The binder covered a patch of helices and loops on CSON000442, a protein from the biting midge Culicoides sonorensis. This surface mixed aromatic rings, which offer nonpolar packing, with acidic side chains, which can accept hydrogen bonds and form salt bridges. The binder was a nanobody that reached it with three loops, CDR1, CDR2 and CDR3.

Target sequence: MGYDSFKQISMSEESFEQLAGVLRSKCMRVLKIKPEIPLAIADGELDENNRDAKCYVQCIMETLKIMDKKGKITYLKSIQDTYIPDDWKESFGNAYKMCVGVANNAKQSDKCESAYIWWKCYYDNNPDYFFP

Starting nanobody: EVQLQASGGGLVQAGGSLRLSCAASRSLFGLKLMGWYRQAPGKQRELVASITRVGRTNYPDSVKGRFAISRDNAENTVYLQMNSLKPEDTAVYYCNTVNFKGEEFWGQGTQVTVSS

The predicted pose of the binder on its target:
């Protein structure tokens, strides 16, 4: 048979890096931004005055369905279970869940600025930070 | 908490090669930066190579072109390939990592001695 595994897919770090590459490429194309921005953000560097960087985060969040088209940010355990490597699921999930509240309570109507508020909270509260 | 185990040091002739390994006690996935430093007697510890999670590398001019850092995420290990070794490369080599909260973790040193 061409496939013989039906068990729940657990994301390895290698598979996550491959997925991150796909997401990065999509959002770079949609937003017409240079790779320096996504790669800096993946390393934890985001200039709060760089709107393209904020909109990149927004694009990633919307693509993963962390943020909907209206800008609502929600905690979805399926994101954690599907995309996050096992060793990092708990630290990711804790920061993700906390920062949904922080971002939504800011009442920011601009999706890119709202994404930045979420990202900053997430970066500050996840000792095992990673981002596509 | 990350524990790092550096290995691969030894005695090598000038012009030779050596490969250092730094095995981490946990996944490299969440680590911001992995690095190799060296300290010769009477000198300050200096960076010789670093690599970020996405693979961006940095080298000082003294080793650029001769040393190469790489990472193996499956083995939770970072390597330093040292080529064209010189007596002035003689030092204790340390690996370290920095997480995204700025916490540093250091391995034990491994001695590299380059004979003429």
């Amino acid at each position: 048979m061409g496939y013989d595994s039906f068990k729940q897919i657990s994301m390895s770090e290698e598979s996550f890096e491959q997925l991150a590459g796909v997401l990065r490429s999509k959002c770079m194309r949609v937003l017409k931004i240079k790779p320096e921005i996504p790669l800096a953000i993946a390393d934890g560097e985001l200039d709060e005055n760089n709107r393209d960087a904020k909109c990149y985060v927004q694009c990633i969040m919307e693509t993963l369905k962390i943020m909907d088209k209206k800008g609502k940010i929600t905690y979805l355990k399926s994101i954690q279970d599907t995309y996050i490597p096992d060793d990092w699921k708990e630290s990711f999930g804790n920061a993700y869940k906390m920062c949904v509240g922080v971002a939504n309570n800011a009442k920011q109507s601009d999706k890119c600025e709202s994404a930045y508020i979420w990202w900053k909270c997430y970066y500050d509260n996840n000792p095992d930070y990673f981002f596509p | 908490e990350v524990q790092l185990q550096a290995s691969g040091g030894g005695l090598v002739q000038a012009g030779g090669s050596l490969r250092l390994s730094c095995a981490a006690s946990r996944s490299l996935f969440g680590l911001k930066l992995m690095g190799w430093y060296r300290q010769a007697p009477g000198k300050q510890r200096e960076l010789v190579a670093s690599i970020t999670r996405v693979g961006r590398t940095n080298y000082p001019d003294s080793v650029k072109g001769r040393f190469a850092i790489s990472r193996d995420n499956a083995e939770n290990t970072v390597y330093l390939q040292m080529n064209s070794l010189k007596p002035e490369d003689t030092a204790v080599y340390y690996c370290n990592t920095v997480n995204f909260k700025g916490e540093e973790f250091w391995g034990q040193g491994t001695q590299v001695t380059v004979s003429s």

All structures and effects on binding described here were inferred by computation, not observed in experiments. Residues are numbered sequentially along each chain, not by an antibody scheme. Every change was made in the binder, and each mutant was compared with the working design, the best one up to that point.

## Mutant 1

Changing Gly30 to Arg, Arg53 to Tyr, Arg56 to Gly and Phe100 to Leu gave a large predicted loss. Binder Arg56 had formed a salt bridge with target Asp43, and Phe100 had rested against target Asp43, Tyr123 and Tyr129. Glycine could not replace that charge, but the mutant had no reliable placement, and no single change could be blamed.

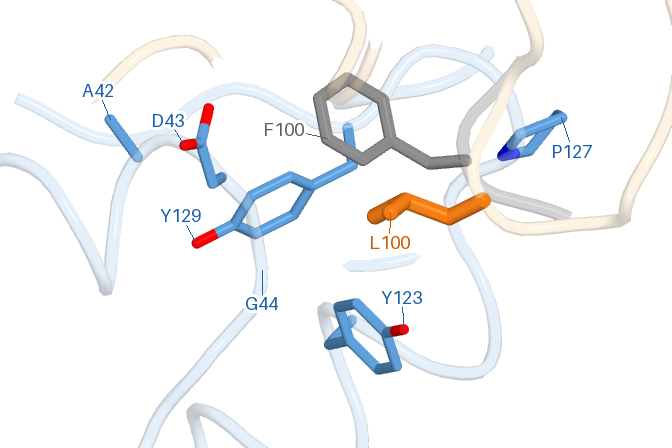
Phe100 to Leu, with the old side chain gray, the new one orange, and target residues including Asp43, Tyr123 and Tyr129 blue. Throughout, dashed lines are the polar contacts of just the one model drawn; the text follows the consensus of the predictions, so the two can differ.

## Mutant 2

The combination of Ser27 to Thr, Phe29 to Leu, Arg53 to Tyr and Asn99 to Glu was strongly disfavored by the calculation. In CDR1, Phe29 had nestled among target Glu13, Phe16, Pro85, Trp88 and Phe130. Leucine may have filled that space poorly, although no dependable complex emerged to check this.

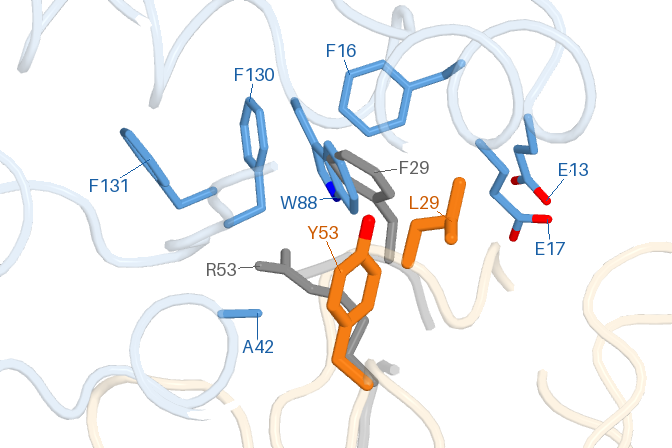
Phe29 to Leu and Arg53 to Tyr near target Phe16, Trp88 and Phe130.

## Mutant 3

With Lys32 to Arg, Arg53 to Leu, Arg56 to Lys and Phe100 to Trp, the nanobody was much less likely to bind, by the model. Its new contacts were unresolved. Arg53 had hydrogen-bonded to the target backbone at Ala42 and Tyr129, which a leucine side chain cannot do, making this one possible cause.

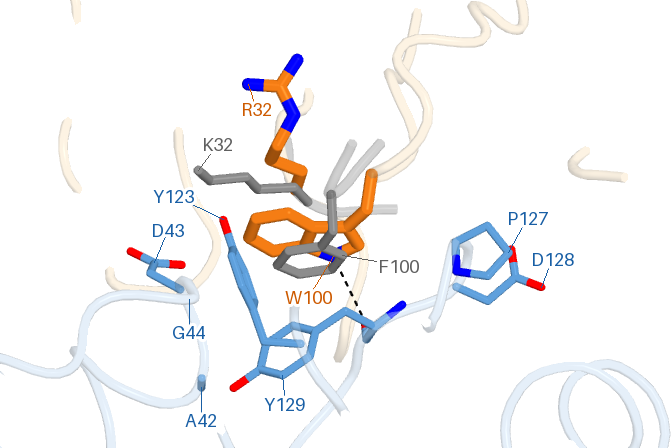
Phe100 to Trp and Lys32 to Arg beside target Asp43, Tyr123 and Tyr129.

## Mutant 4

Arg26 to Ser, Gly30 to Arg, Lys32 to Arg and Thr52 to Ile together brought a large predicted loss. Arg26 had lain against target Trp88, while Thr52 had hydrogen-bonded to target Asp43. Serine was shorter and isoleucine lacked a hydroxyl, so either could have contributed to the lack of a convincing fit.

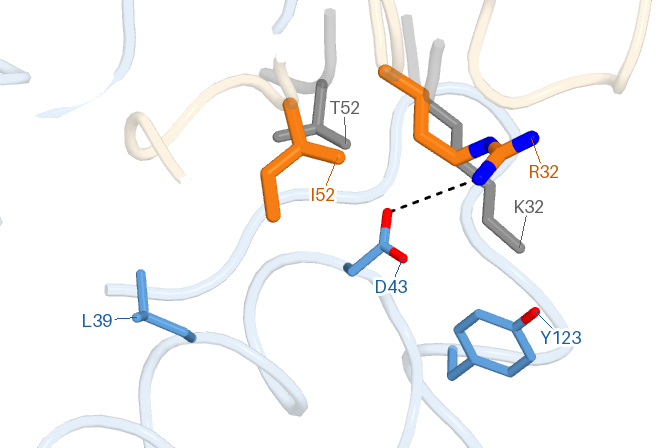
Thr52 to Ile and Lys32 to Arg with target Leu39, Asp43 and Tyr123.

## Mutant 5

This mutant carried Gly30 to Ile, Thr52 to Ser, Val54 to Thr and Lys101 to Gly, and the calculation strongly disfavored it. Thr52 and Val54 had both met target Asp43, and Lys101 had leaned on target Pro127. The new arrangement was uncertain, and the four effects could not be separated.

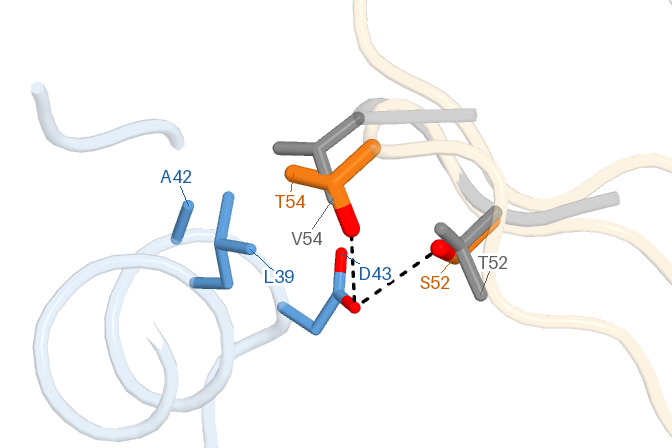
Val54 to Thr and Thr52 to Ser beside target Leu39, Ala42 and Asp43.

## Mutant 6

Ser27 to Tyr, Phe29 to Pro, Thr52 to Glu and Arg53 to His made binding far less likely, by the model. No trustworthy complex resulted. Proline removed the ring that had met target Trp88 and may have distorted CDR1, while glutamate at position 52 risked repulsion from target Asp43.

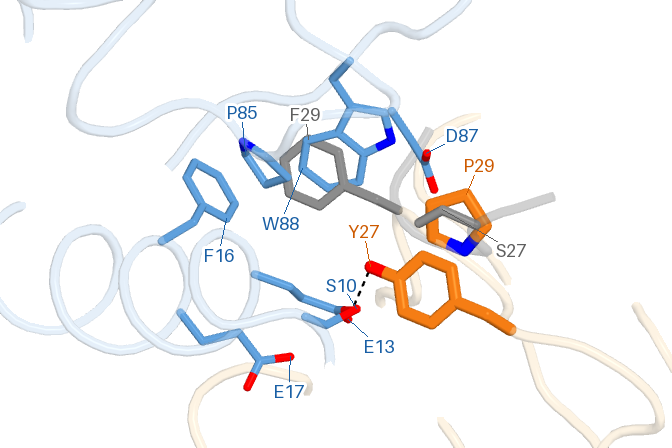
Phe29 to Pro and Ser27 to Tyr near target Glu13, Phe16 and Trp88.

## Mutant 7

Arg26 to Trp, made alone, was a predicted loss. The arginine had packed against target Trp88, but the mutant could not be placed with confidence. A flexible, positive side chain may have suited this acidic surface better than a rigid ring.

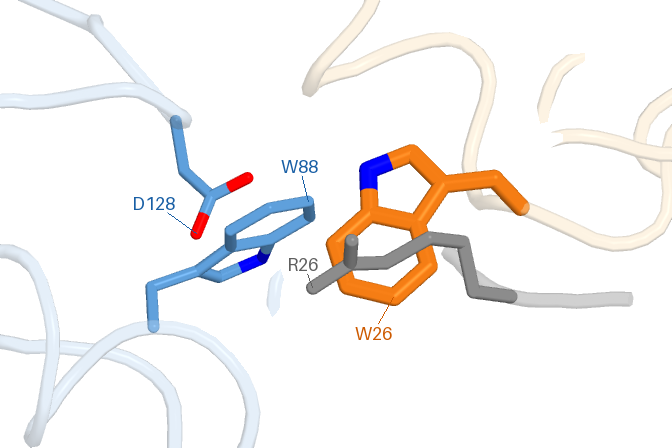
Arg26 to Trp with target Trp88 and Asp128.

## Mutant 8

Ser27 to Ile was heavily disfavored by the calculation. Serine had hydrogen-bonded to target Glu13. Although the new contacts were unknown, putting a branched hydrocarbon in place of a small hydroxyl probably deprived that carboxylate of a partner.

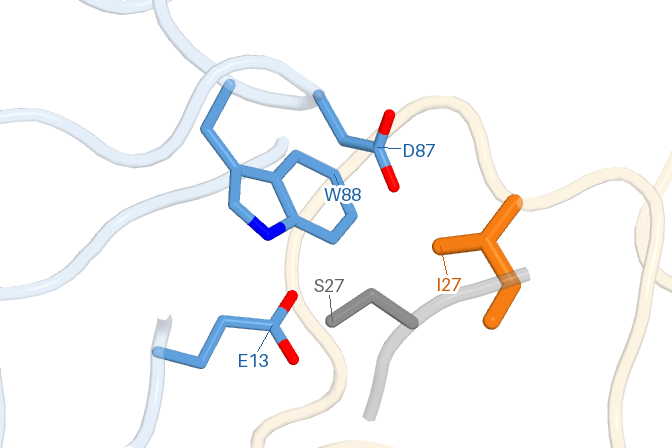
Ser27 to Ile, overlaid on the earlier design's pose, near target Glu13, Asp87 and Trp88.

## Mutant 9

Arg53 to Ser left the nanobody less likely to bind, by the model, and without a settled position. From CDR2, arginine had reached the backbone of target Ala42 and Tyr129 and lain against Phe130. Serine can also donate a hydrogen bond but was presumably too short to span these partners.

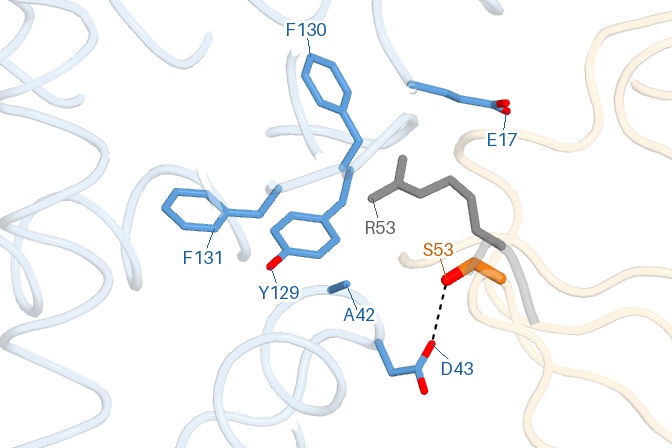
Arg53 to Ser among target Ala42, Tyr129 and Phe130.

## Mutant 10

On its own, Phe100 to Leu was disfavored by the calculation. The CDR3 ring had contacted target Asp43, Tyr123 and Tyr129. Leucine kept the nonpolar character in a different shape, but no reliable structure showed why that mattered.

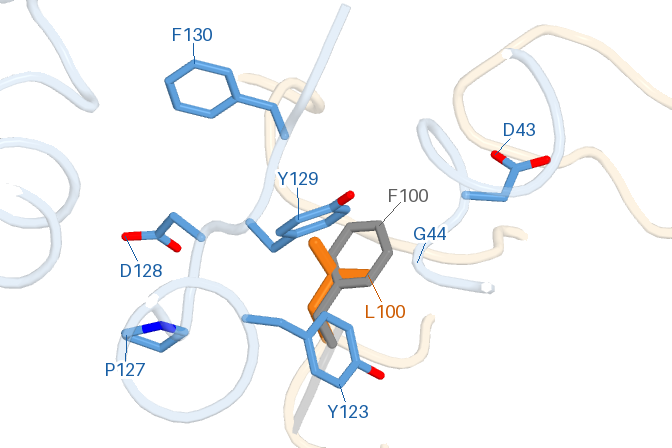
Phe100 to Leu, overlaid on the earlier design's pose, with target Asp43, Tyr123 and Tyr129.

## Mutant 11

Phe100 to Val was about neutral in the calculation and was not kept. Valine still touched target Asp43 and Tyr129, though not Tyr123. Elsewhere, binder Arg26 gained a hydrogen bond to the backbone of target Asp87, and the backbone of binder Ser27 bonded to target Asp87 and Trp88. Meanwhile, binder Thr52 let go of target Asp43, and Arg53 lost its bond to target Tyr129. These shifts may have offset each other. A ring was thus dispensable here, though the contacts did not explain why valine fared better than leucine.

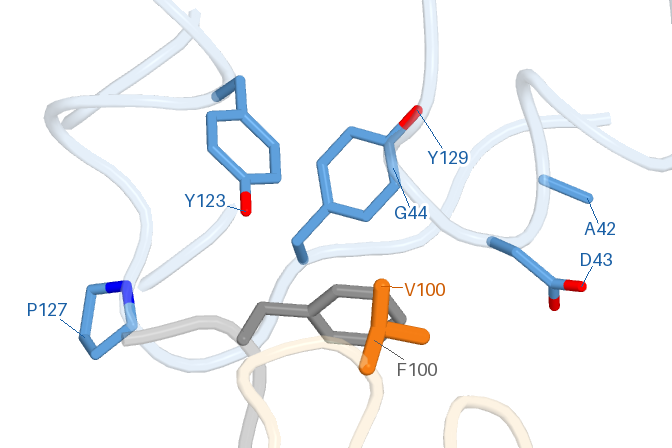
Phe100 to Val beside target Asp43, Tyr123 and Tyr129.

## Mutant 12

Changing Phe29 to Asp produced a large predicted loss, with no credible bound arrangement. Phenylalanine had occupied a pocket lined by target Phe16, Pro85, Trp88 and Phe130. Aspartate probably gave up that nonpolar packing while bringing a negative charge close to target Glu13.

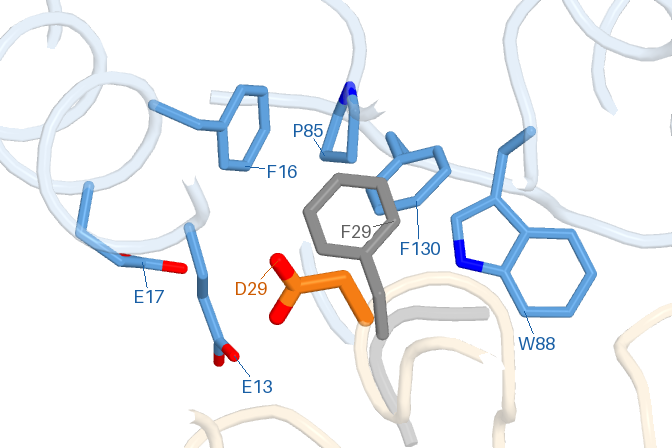
Phe29 to Asp among target Glu13, Phe16, Trp88 and Phe130.

## Mutant 13

With Val54 to Asn, the binder was less likely to bind, by the model. Valine had sat against target Leu39 and Asp43. The mutant's placement was unclear, but asparagine lacks valine's methyl groups and its branch next to the backbone, and may have fitted Leu39 poorly.

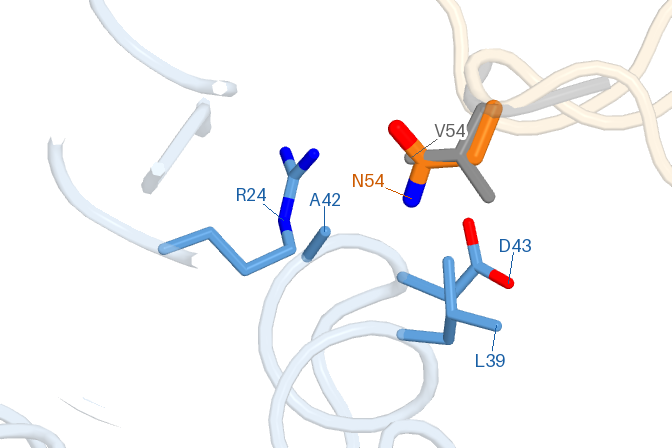
Val54 to Asn near target Leu39, Ala42 and Asp43.

## Mutant 14

Thr52 to Ile, now isolated, was strongly disfavored by the calculation. Threonine had both touched target Asp43 and hydrogen-bonded to it. Isoleucine offered extra bulk and no hydroxyl, plausibly a poor match for a carboxylate, although its own contacts could not be established.

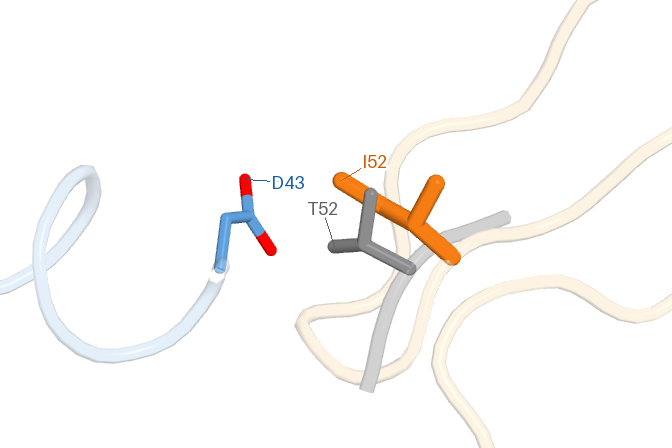
Thr52 to Ile beside target Asp43.

## Mutant 15

Val54 to Thr, now isolated, was a predicted gain, and this mutant replaced the starting nanobody as the working design. Threonine kept the packing against target Leu39 and Asp43, added Ala42, and formed both side-chain and backbone hydrogen bonds to Asp43. Unlike asparagine, it apparently supplied a polar group while preserving valine's shape. The same change had been present in mutant 5, showing how accompanying changes can hide a useful one.

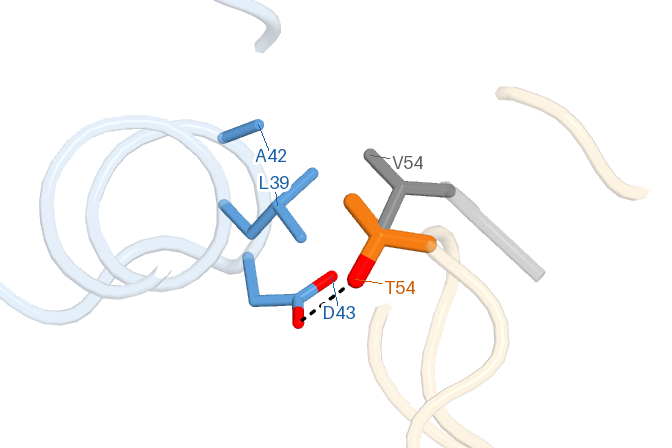
Val54 to Thr with target Leu39, Ala42 and Asp43.

## Mutant 16

Added to the new working design, Arg26 to Asp, Phe29 to Met, Arg56 to Trp and Lys101 to Arg caused a large predicted loss. Where Phe29 had touched target Glu13, Phe16, Trp88 and Phe130, methionine retained only Trp88. The salt bridges from Arg56 to target Asp43 and Glu45 vanished, and neither Trp56 nor Asp26 made lasting contact. Arg101 still met target Pro127. Binder Lys32 gained a salt bridge to target Glu45, apparently too little to compensate.

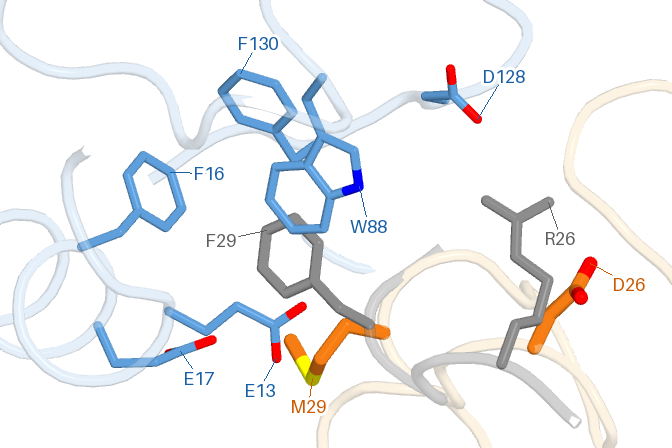
Phe29 to Met and Arg26 to Asp near target Phe16, Trp88 and Asp128.

## Mutant 17

Ser27 to Trp was disfavored by the calculation. Tryptophan lay against target Glu13 but lost serine's hydrogen bond to it. Together with the isoleucine result, this suggested that the small hydroxyl was worth more here than added bulk.

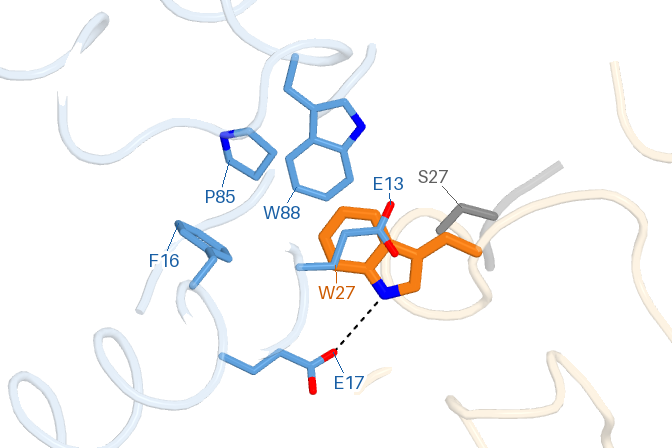
Ser27 to Trp beside target Glu13, Phe16 and Trp88.

## Mutant 18

Phe29 to Trp, Gly30 to Val, Asn58 to Lys and Lys101 to Gly made the nanobody more likely to bind, by the model, and all four were kept. Trp29 retained phenylalanine's partners, added packing against target Glu17 and Pro85, and hydrogen-bonded to Glu17. An indole, which combines a broad ring with an NH donor, seemed well suited to this aromatic pocket edged with acids. Val30 rested on target Trp88 and Asp128, where glycine had only grazed Trp88, and binder Arg26 also settled against Trp88.

Position 58 made no lasting contact before or after. Gly101 merely brushed target Pro127, and binder Arg53 lost its bond to the backbone of target Ala42. The CDR1 contacts offered a plausible explanation, but none of the four changes was tested alone.

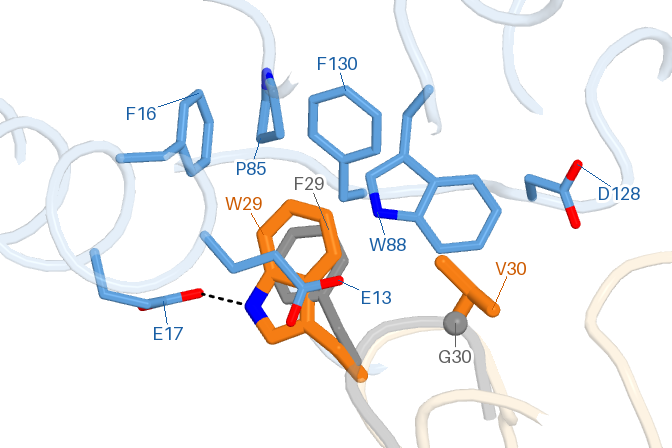
Phe29 to Trp and Gly30 to Val among target Glu17, Trp88, Asp128 and Phe130.

## The final design

Mutant 18 was the best overall, a large predicted gain over the start, with a modelled interface of moderate confidence. It carried Trp29, Val30, Thr54, Lys58 and Gly101.

Final nanobody: EVQLQASGGGLVQAGGSLRLSCAASRSLWVLKLMGWYRQAPGKQRELVASITRTGRTKYPDSVKGRFAISRDNAENTVYLQMNSLKPEDTAVYYCNTVNFGGEEFWGQGTQVTVSS

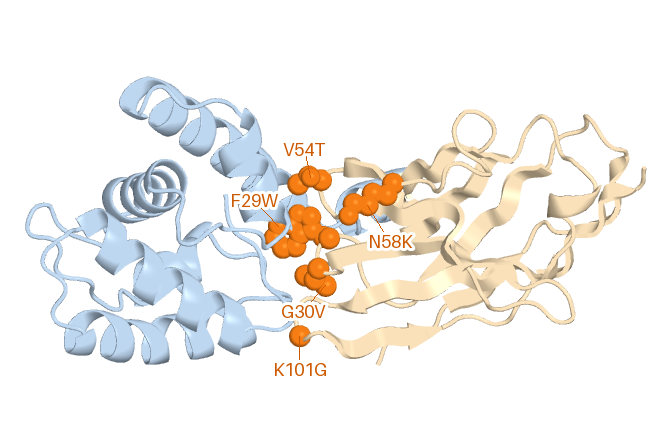
The whole final complex, with the target pale blue, the binder pale orange, and side chains that differ from the start as orange spheres.

The predictions favored a binder anchored in two places. In CDR1, they favored a large aromatic side chain at position 29 for the pocket around target Phe16, Trp88 and Phe130, with Ser27 bonding to target Glu13 and Arg26 lying against Trp88. Tryptophan at 29 and valine at 30 were supported only as part of a group. In CDR2, they favored threonines at 52 and 54 around target Asp43 and a long arginine at 53, which in the final model reached target Glu17, Tyr129 and Phe130. Binder Arg56 paired with target Asp43 and Glu45, though it was never changed alone. In CDR3, position 100 accepted phenylalanine or valine.

The choices to avoid, by the model, were an acid at 29, tryptophan at 26, bulky nonpolar replacements for the hydroxyls at 27 and 52, serine at 53, asparagine at 54 and leucine at 100. Overall, the predictions favored side chains that preserved existing packing while offering a hydrogen bond to a neighboring acid on the target.